Engineer: The surface our nanobody covers is a patch of loops and helix on a U-box domain-containing protein from Emiliania huxleyi.

The target is: ERPTEHICPISLQRMIEPVIAADGRTYERTAIQEWFFRGRLDSPCTREQMPHRELVPNHALRVLIRDWAQ

The starting binder is: QVQLQESGGGLVQTGGSLRLSCKASGRTSIIGVVAWSRQAPGKQREFVASIILIDGMAYYSGSVKGRFTVSRDNAKETVYLQMNDLKPEDSAVYYCAAARNMLDLLDSDGPVYWGRGTQVTVSS

Folding the sequences together gives this model.
Amino acid sequence: ERPTEHICPISLQRMIEPVIAADGRTYERTAIQEWFFRGRLDSPCTREQMPHRELVPNHALRVLIRDWAQ
Amino acid sequence: QVQLQESGGGLVQTGGSLRLSCKASGRTSIIGVVAWSRQAPGKQREFVASIILIDGMAYYSGSVKGRFTVSRDNAKETVYLQMNDLKPEDSAVYYCAAARNMLDLLDSDGPVYWGRGTQVTVSS
């Protein structure tokens, strides 16, 4: 069974490009970008406001997701 | 179509506990996330907690973190909200909502299914 950390909390699908948001959580890049596009700056998980919308690639998780044996 | 039915609300003293249930019926295979929200008189509806059904990962608002726990029983198609250490400010109508994903929960035009709500009243 795929680890829960590989699943985007927004899209509920396996992440291809995991990025870290200002709430310290990792999302699929396109999913968190859509969240922002809809005018939201709050955390998808906690609904607390985030200080910014910058996203940082989560390279370590991307490797783990890509290399997962199924 | 999906129908949701909340239950478990009631009157409880400060410091007490209640467990709410949200039972889903109908075409439940399309549901990926269930969220609890609440609305007190004169206030905006606010997020309480959510749970992703496939993996059970749960998320909480800051106001309830550490006191509330959301869980699921997929065989019974039911999501629970265990509320401990209740405070008067927790008094509200609690609603469950279900959607395919977190983005659909935001979308006023998207397929979000709501329950009718259950009243929780915490006496001081």
């Amino acid at each position: 069974e795929r680890p829960t950390e590989h699943i985007c909390p927004i899209s509920l699908q396996r992440m291809i490009e995991p990025v870290i948001a200002a709430d310290g959580r990792t999302y699929e890049r396109t999913a968190i970008q859509e969240w922002f596009f809809r005018g939201r700056l709050d955390s998808p998980c906690t609904r607390e406001q985030m200080p910014h919308r910058e996203l940082v690639p989560n390279h370590a998780l991307r490797v783990l997701i890509r290399d997962w044996a199924q | 179509q999906v129908q949701l039915q909340e239950s478990g609300g009631g009157l409880v003293q400060t410091g007490g506990s209640l467990r709410l249930s949200c039972k889903a019926s109908g075409r439940t295979s399309i549901i990926g996330v269930v969220a609890w929200s609440r609305q007190a008189p004169g206030k905006q509806r606010e997020f309480v907690a959510s749970i992703i059904l496939i993996d059970g990962m749960a998320y909480y608002s800051g106001s309830v973190k550490g006191r509330f726990t959301v869980s699921r029983d997929n065989a019974k198609e039911t999501v629970y909200l265990q509320m401990n250490d209740l405070k008067p400010e927790d008094s509200a109508v609690y609603y469950c909502a279900a959607a395919r994903n977190m983005l659909d929960l935001l979308d006023s035009d998207g397929p979000v299914y709501w329950g009718r709500g259950t009243q929780v009243t915490v006496s001081s």

Analyst: Numbering sequentially along each chain, without an antibody scheme, CDR3 covers target Ile10 to Leu12 and the helix around Trp35. CDR2 and framework Phe47 reach target Cys45 to Arg47. These structures and all binding effects are computed, not measured, and may be mistaken.

Engineer: Does the binder retain less affinity with aspartate 107 to serine?

Analyst: Yes, it is predicted to retain less. This CDR3 aspartate only grazes target Arg38, yet the serine design has no reliable pose. Lost charge attraction may matter, but so slight a contact explains little.

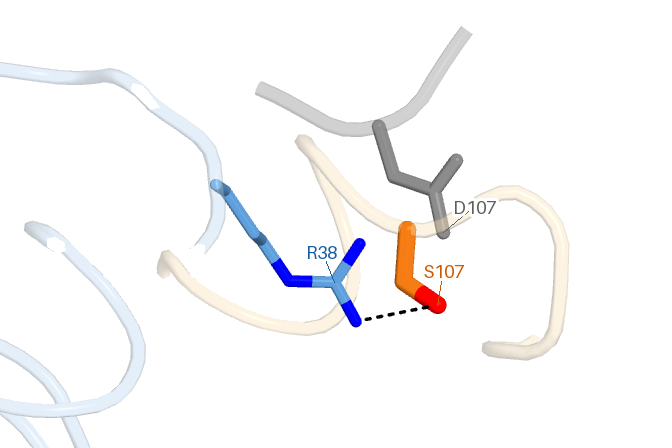
Aspartate 107 to serine near target Arg38, with the old side chain gray, the new one orange and target residues blue. The close-ups each come from a single predicted structure, whose polar contacts are dashed; the discussion ignores those that don't recur across predictions.

Engineer: Do aspartate 55 to glycine, asparagine 101 to histidine and aspartate 107 to serine together improve binding?

Analyst: No, predicted binding is far worse. Binder Asp55 originally rests against target Thr4, and binder Asn101 against target Ser11 and Leu12. The mutant cannot be placed confidently, and no single mutation can take the blame.

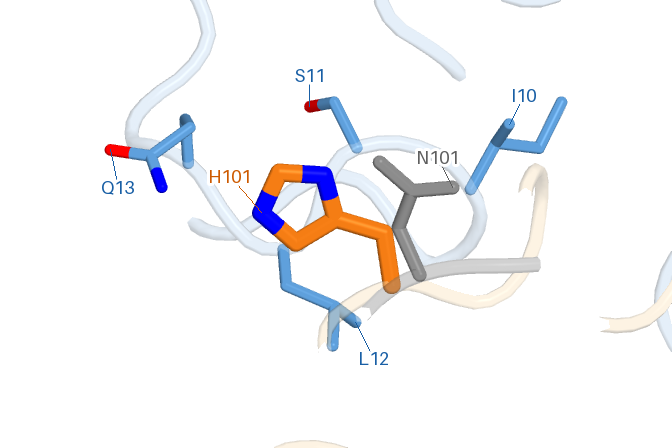
Asparagine 101 to histidine beside target Ile10, Ser11, Leu12 and Gln13.

Engineer: Before I order tyrosine 59 to threonine, does it hurt binding?

Analyst: No, it is predicted to help, and becomes the best design so far. The CDR2 tyrosine touches only target Cys45. Threonine hydrogen-bonds to that residue's backbone and also contacts target Thr46 and Arg47, while binder Met57 joins in against Cys45. The shorter side chain may let this loop sit closer.

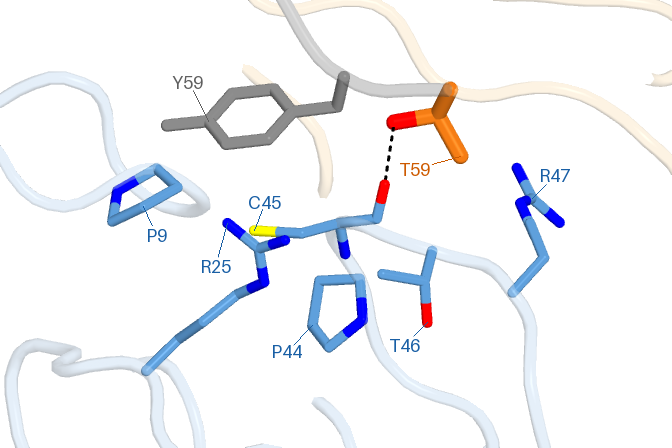
Tyrosine 59 to threonine beside target Cys45, Thr46 and Arg47.

Engineer: What happens if we go with aspartate 55 to asparagine?

Analyst: Predicted binding is roughly unchanged, so aspartate stays. Both side chains meet target Thr4, suggesting that this CDR2 contact needs no charge. Binder Leu106 loses a contact with target Arg38 at no evident cost.

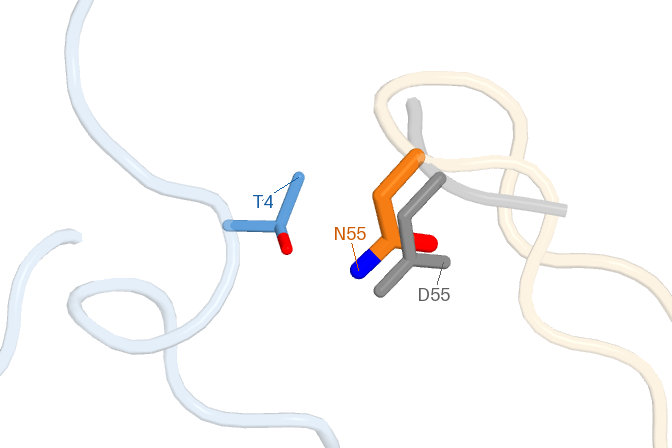
Aspartate 55 to asparagine beside target Thr4.

Engineer: Is affinity lower with threonine 59 to leucine, asparagine 101 to glycine and leucine 103 to glycine?

Analyst: Yes, far lower in the prediction. Leucine cannot make threonine's side-chain hydrogen bond, and the glycines remove CDR3 side chains lying against target Ile10 to Leu12, Glu34, Trp35 and Arg38. No dependable pose emerges, and the three effects cannot be separated.

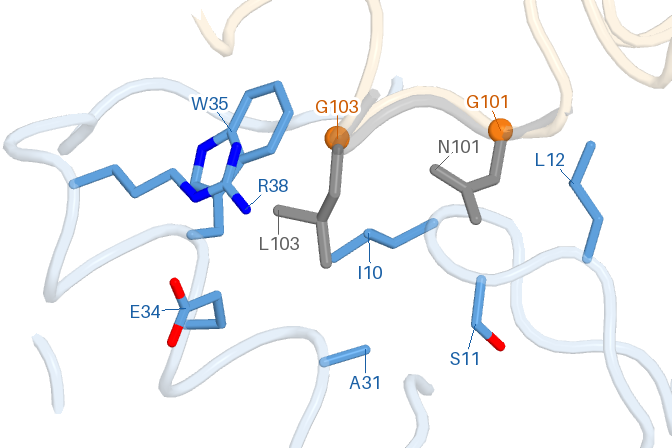
Leucine 103 to glycine and asparagine 101 to glycine, laid onto the earlier pose, near target Ile10, Leu12 and Trp35.

Engineer: Does isoleucine 54 to phenylalanine make it bind better?

Analyst: Yes, predicted binding goes up, and this mutation is carried forward. The CDR2 isoleucine has no lasting contact, whereas phenylalanine reaches target Thr4 and Ile7, although binder Asp55 lets go of Thr4. The larger ring probably covers nonpolar surface that isoleucine cannot reach.

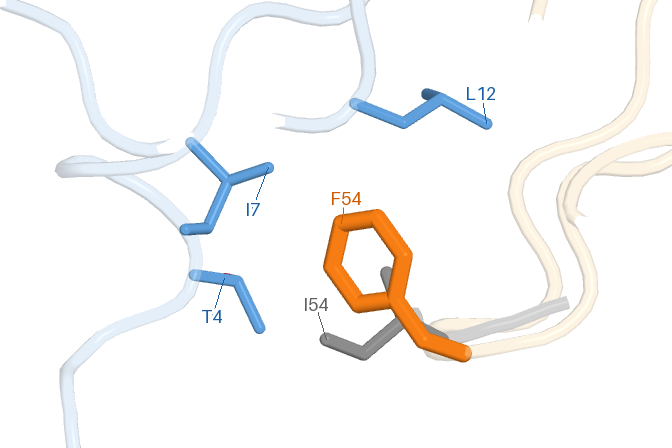
Isoleucine 54 to phenylalanine near target Thr4, Ile7 and Leu12.

Engineer: Before asparagine 101 to lysine goes on the order sheet, does it hurt?

Analyst: Yes, modelled binding suffers badly. Asparagine fits against target Ser11 and Leu12, while lysine leaves the binder's placement uncertain. A long, charged side chain may be hard to accommodate there.

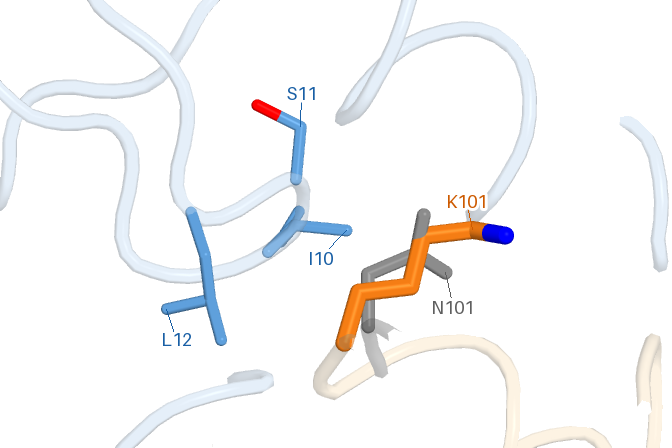
Asparagine 101 to lysine beside target Ile10, Ser11 and Leu12.

Engineer: What happens with threonine 59 to tyrosine, methionine 102 to leucine and serine 108 to proline?

Analyst: Predicted binding gets much weaker. Binder position 59 loses its hold on target Cys45 to Arg47, and binder Ile52 leaves target Pro9. Leucine preserves methionine's packing and backbone hydrogen bond with target Ile10. Position 108 has no steady contact either way, though proline could reshape CDR3. The cause remains unresolved.

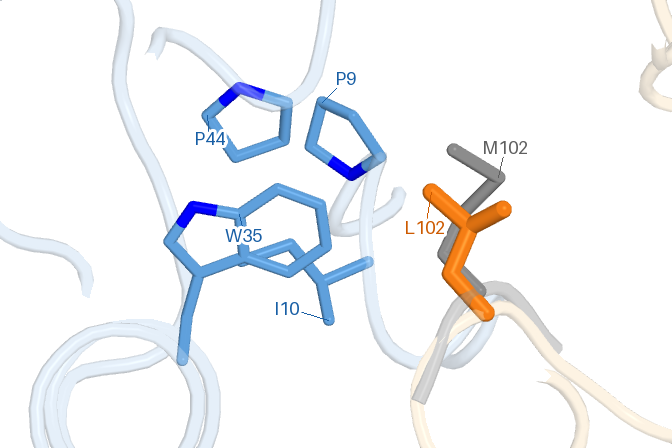
Methionine 102 to leucine near target Pro9, Ile10, Trp35 and Pro44.

Engineer: Does the leucine 106 to aspartate design retain less affinity?

Analyst: No, expected affinity is about the same, and leucine stays. This CDR3 position trades packing against target Trp35 and Arg40 for salt bridges with Arg38 and Arg40. The two kinds of interaction seem to balance.

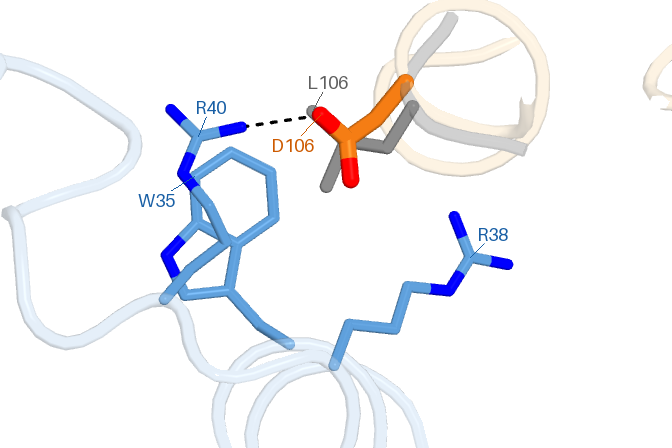
Leucine 106 to aspartate near target Trp35, Arg38 and Arg40.

Engineer: Do valine 33 to isoleucine, threonine 59 to tyrosine and alanine 99 to methionine improve binding?

Analyst: Yes, computed binding rises, so all three enter the best design so far. In CDR1, isoleucine presses on target Leu12, which valine only brushes. Binder Tyr59 keeps just the packing against target Cys45, and binder position 99 still has no steady contact.

Elsewhere, binder Asp55, Met102 and Leu106 gain target Thr4, Trp35 and Glu34 respectively, while binder Ile52, Phe54 and Met57 lose target Pro9, Thr4 and Cys45. The interface seems to resettle, and no mutation can be credited alone.

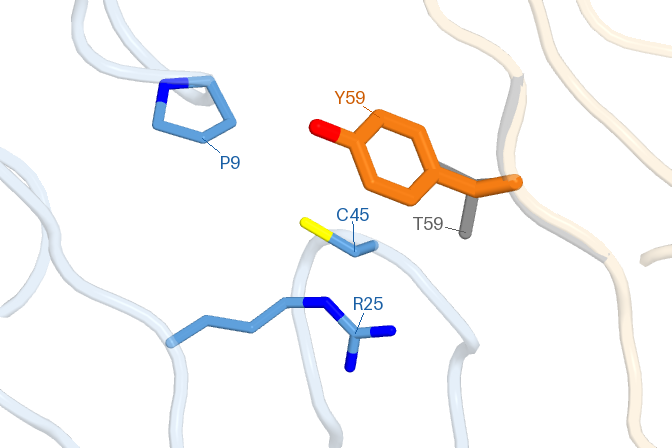
Threonine 59 to tyrosine, with the old binder laid onto the new pose, near target Pro9, Arg25 and Cys45.

Engineer: Before I order proline 111 to glycine, does it harm binding?

Analyst: No, it is predicted to be essentially neutral, and proline stays. Neither residue engages the target steadily from this CDR3 position, which may be why.

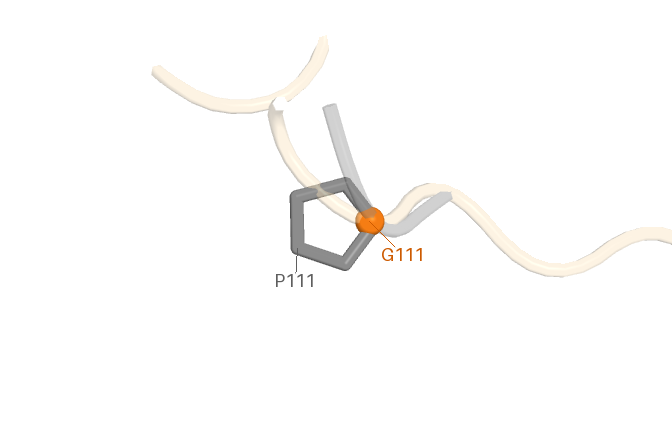
Proline 111 to glycine, with no target residue close enough to draw.

Engineer: What does tyrosine 59 to leucine do to binding?

Analyst: It gets far weaker in the prediction. Tyrosine lies against target Cys45, but leucine yields no trustworthy pose. Hydrophobicity alone is apparently insufficient here.

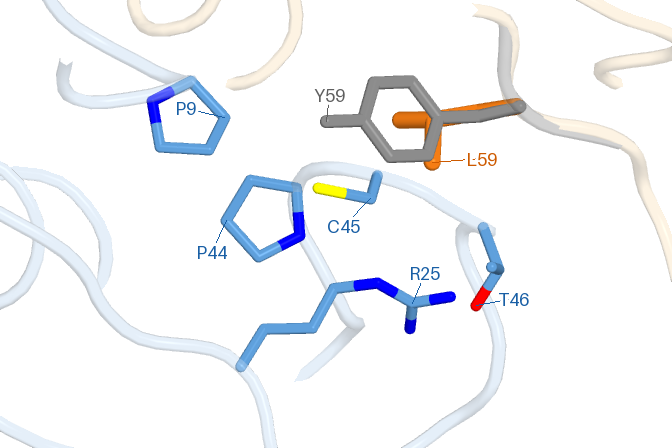
Tyrosine 59 to leucine, laid onto the earlier pose, near target Pro44, Cys45 and Thr46.

Engineer: Do we lose affinity with isoleucine 33 to leucine, tyrosine 59 to phenylalanine and aspartate 107 to leucine?

Analyst: Yes, the predicted loss is large. The existing residues meet target Leu12, Cys45 and, marginally, Arg38, and the mutant has no settled pose. Altered branching, a missing hydroxyl or a lost charge could each contribute.

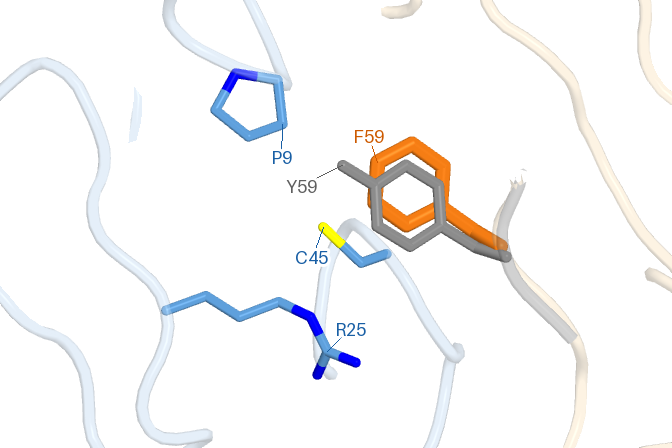
Tyrosine 59 to phenylalanine near target Pro9, Arg25 and Cys45.

Engineer: Does glycine 32 to aspartate strengthen binding?

Analyst: No, it is expected to bind far worse. This CDR1 glycine skims target Leu12. Aspartate finds no stable partner, and binder Phe54 loses target Ile7. Added bulk and charge may disturb the neighbouring nonpolar packing.

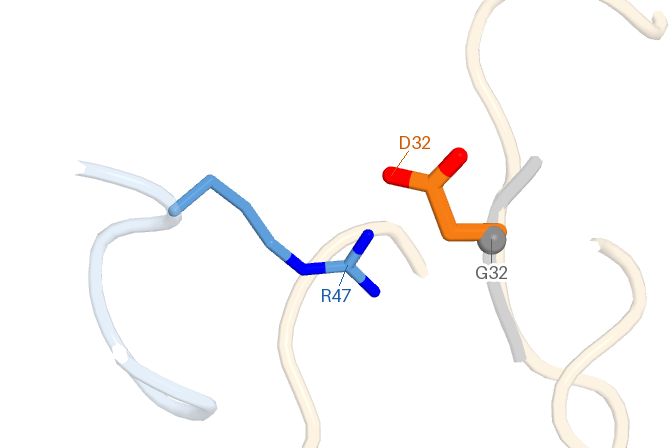
Glycine 32 to aspartate, with the old binder laid onto the new pose and target Arg47 drawn.

Engineer: If I order isoleucine 52 to valine, does binding suffer?

Analyst: No, the prediction is essentially neutral, and isoleucine stays. Both CDR2 side chains contact target Leu12, so the extra carbon appears dispensable.

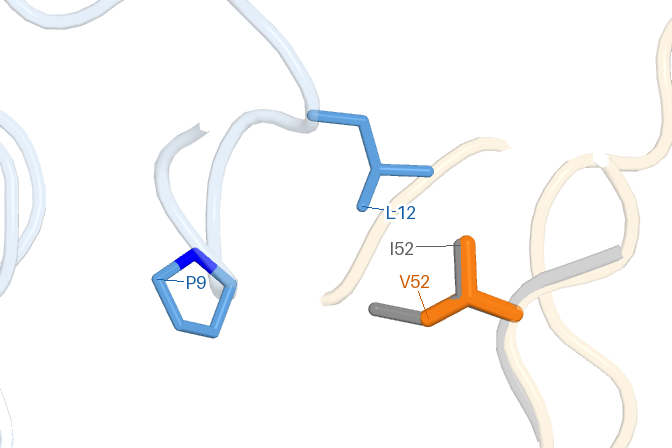
Isoleucine 52 to valine near target Pro9 and Leu12.

Engineer: What happens if we choose tyrosine 59 to histidine?

Analyst: Modelled binding gets much weaker. Histidine exchanges packing against target Cys45 for a hydrogen bond to its backbone and a contact with target Arg47. Threonine makes those too, so they do not explain the drop.

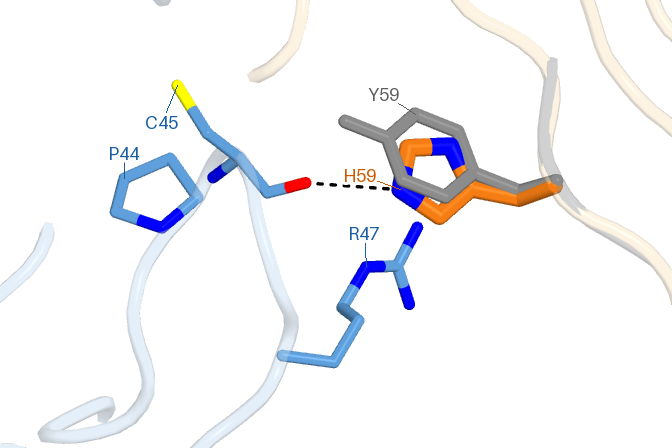
Tyrosine 59 to histidine, with the old binder laid onto the new pose, near target Pro44, Cys45 and Arg47.

Engineer: Does the leucine 103 to arginine design retain less affinity?

Analyst: Yes, it is predicted to retain far less. This CDR3 leucine nestles against target Ile10 and Glu34, and arginine gives no convincing pose. Despite the nearby glutamate, the site seems to prefer a compact nonpolar group.

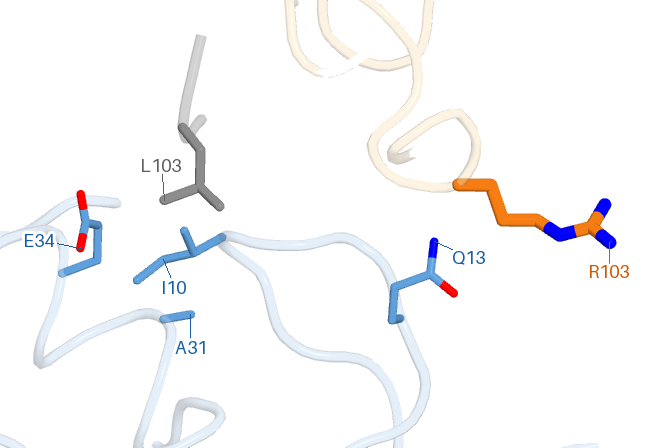
Leucine 103 to arginine, laid onto the earlier pose, near target Ile10, Gln13, Ala31 and Glu34.

Engineer: Which design is best overall?

Analyst: The one carrying valine 33 to isoleucine, isoleucine 54 to phenylalanine and alanine 99 to methionine, with tyrosine restored at 59. It is predicted to bind far better than the start, with a confidently modelled interface.

Its sequence is: QVQLQESGGGLVQTGGSLRLSCKASGRTSIIGIVAWSRQAPGKQREFVASIILFDGMAYYSGSVKGRFTVSRDNAKETVYLQMNDLKPEDSAVYYCAAMRNMLDLLDSDGPVYWGRGTQVTVSS

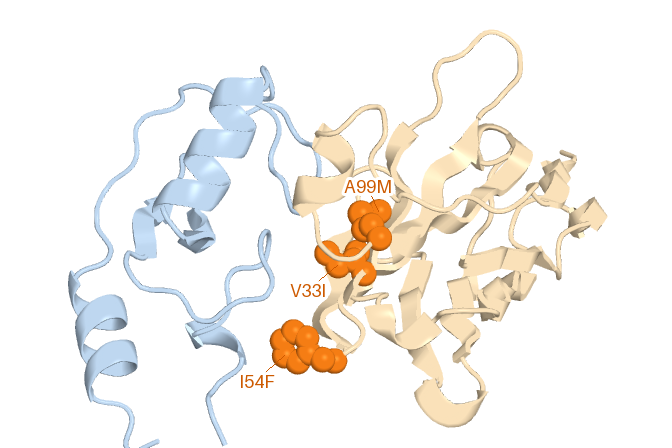
The final complex, with the target pale blue, the binder pale orange and side chains that differ from the start as orange spheres.

Engineer: So what does this target want from a binder?

Analyst: The predictions favor nonpolar cover for target Ile7 and Leu12, from an aromatic ring at binder position 54 and branched side chains at 33 and 52. In CDR3, they favor Asn101 against target Ser11 and Leu12, and hydrophobic Met102 and Leu103 around target Ile10, with a backbone hydrogen bond from Met102. Binder position 106 accepts leucine or aspartate.

Along target Cys45 to Arg47, binder Phe47 supplies packing, and position 59 suits threonine or tyrosine, with threonine ahead in the only direct comparison. The predictions argue against leucine or histidine at binder position 59, aspartate at 32, lysine at 101, arginine at 103 and serine at 107.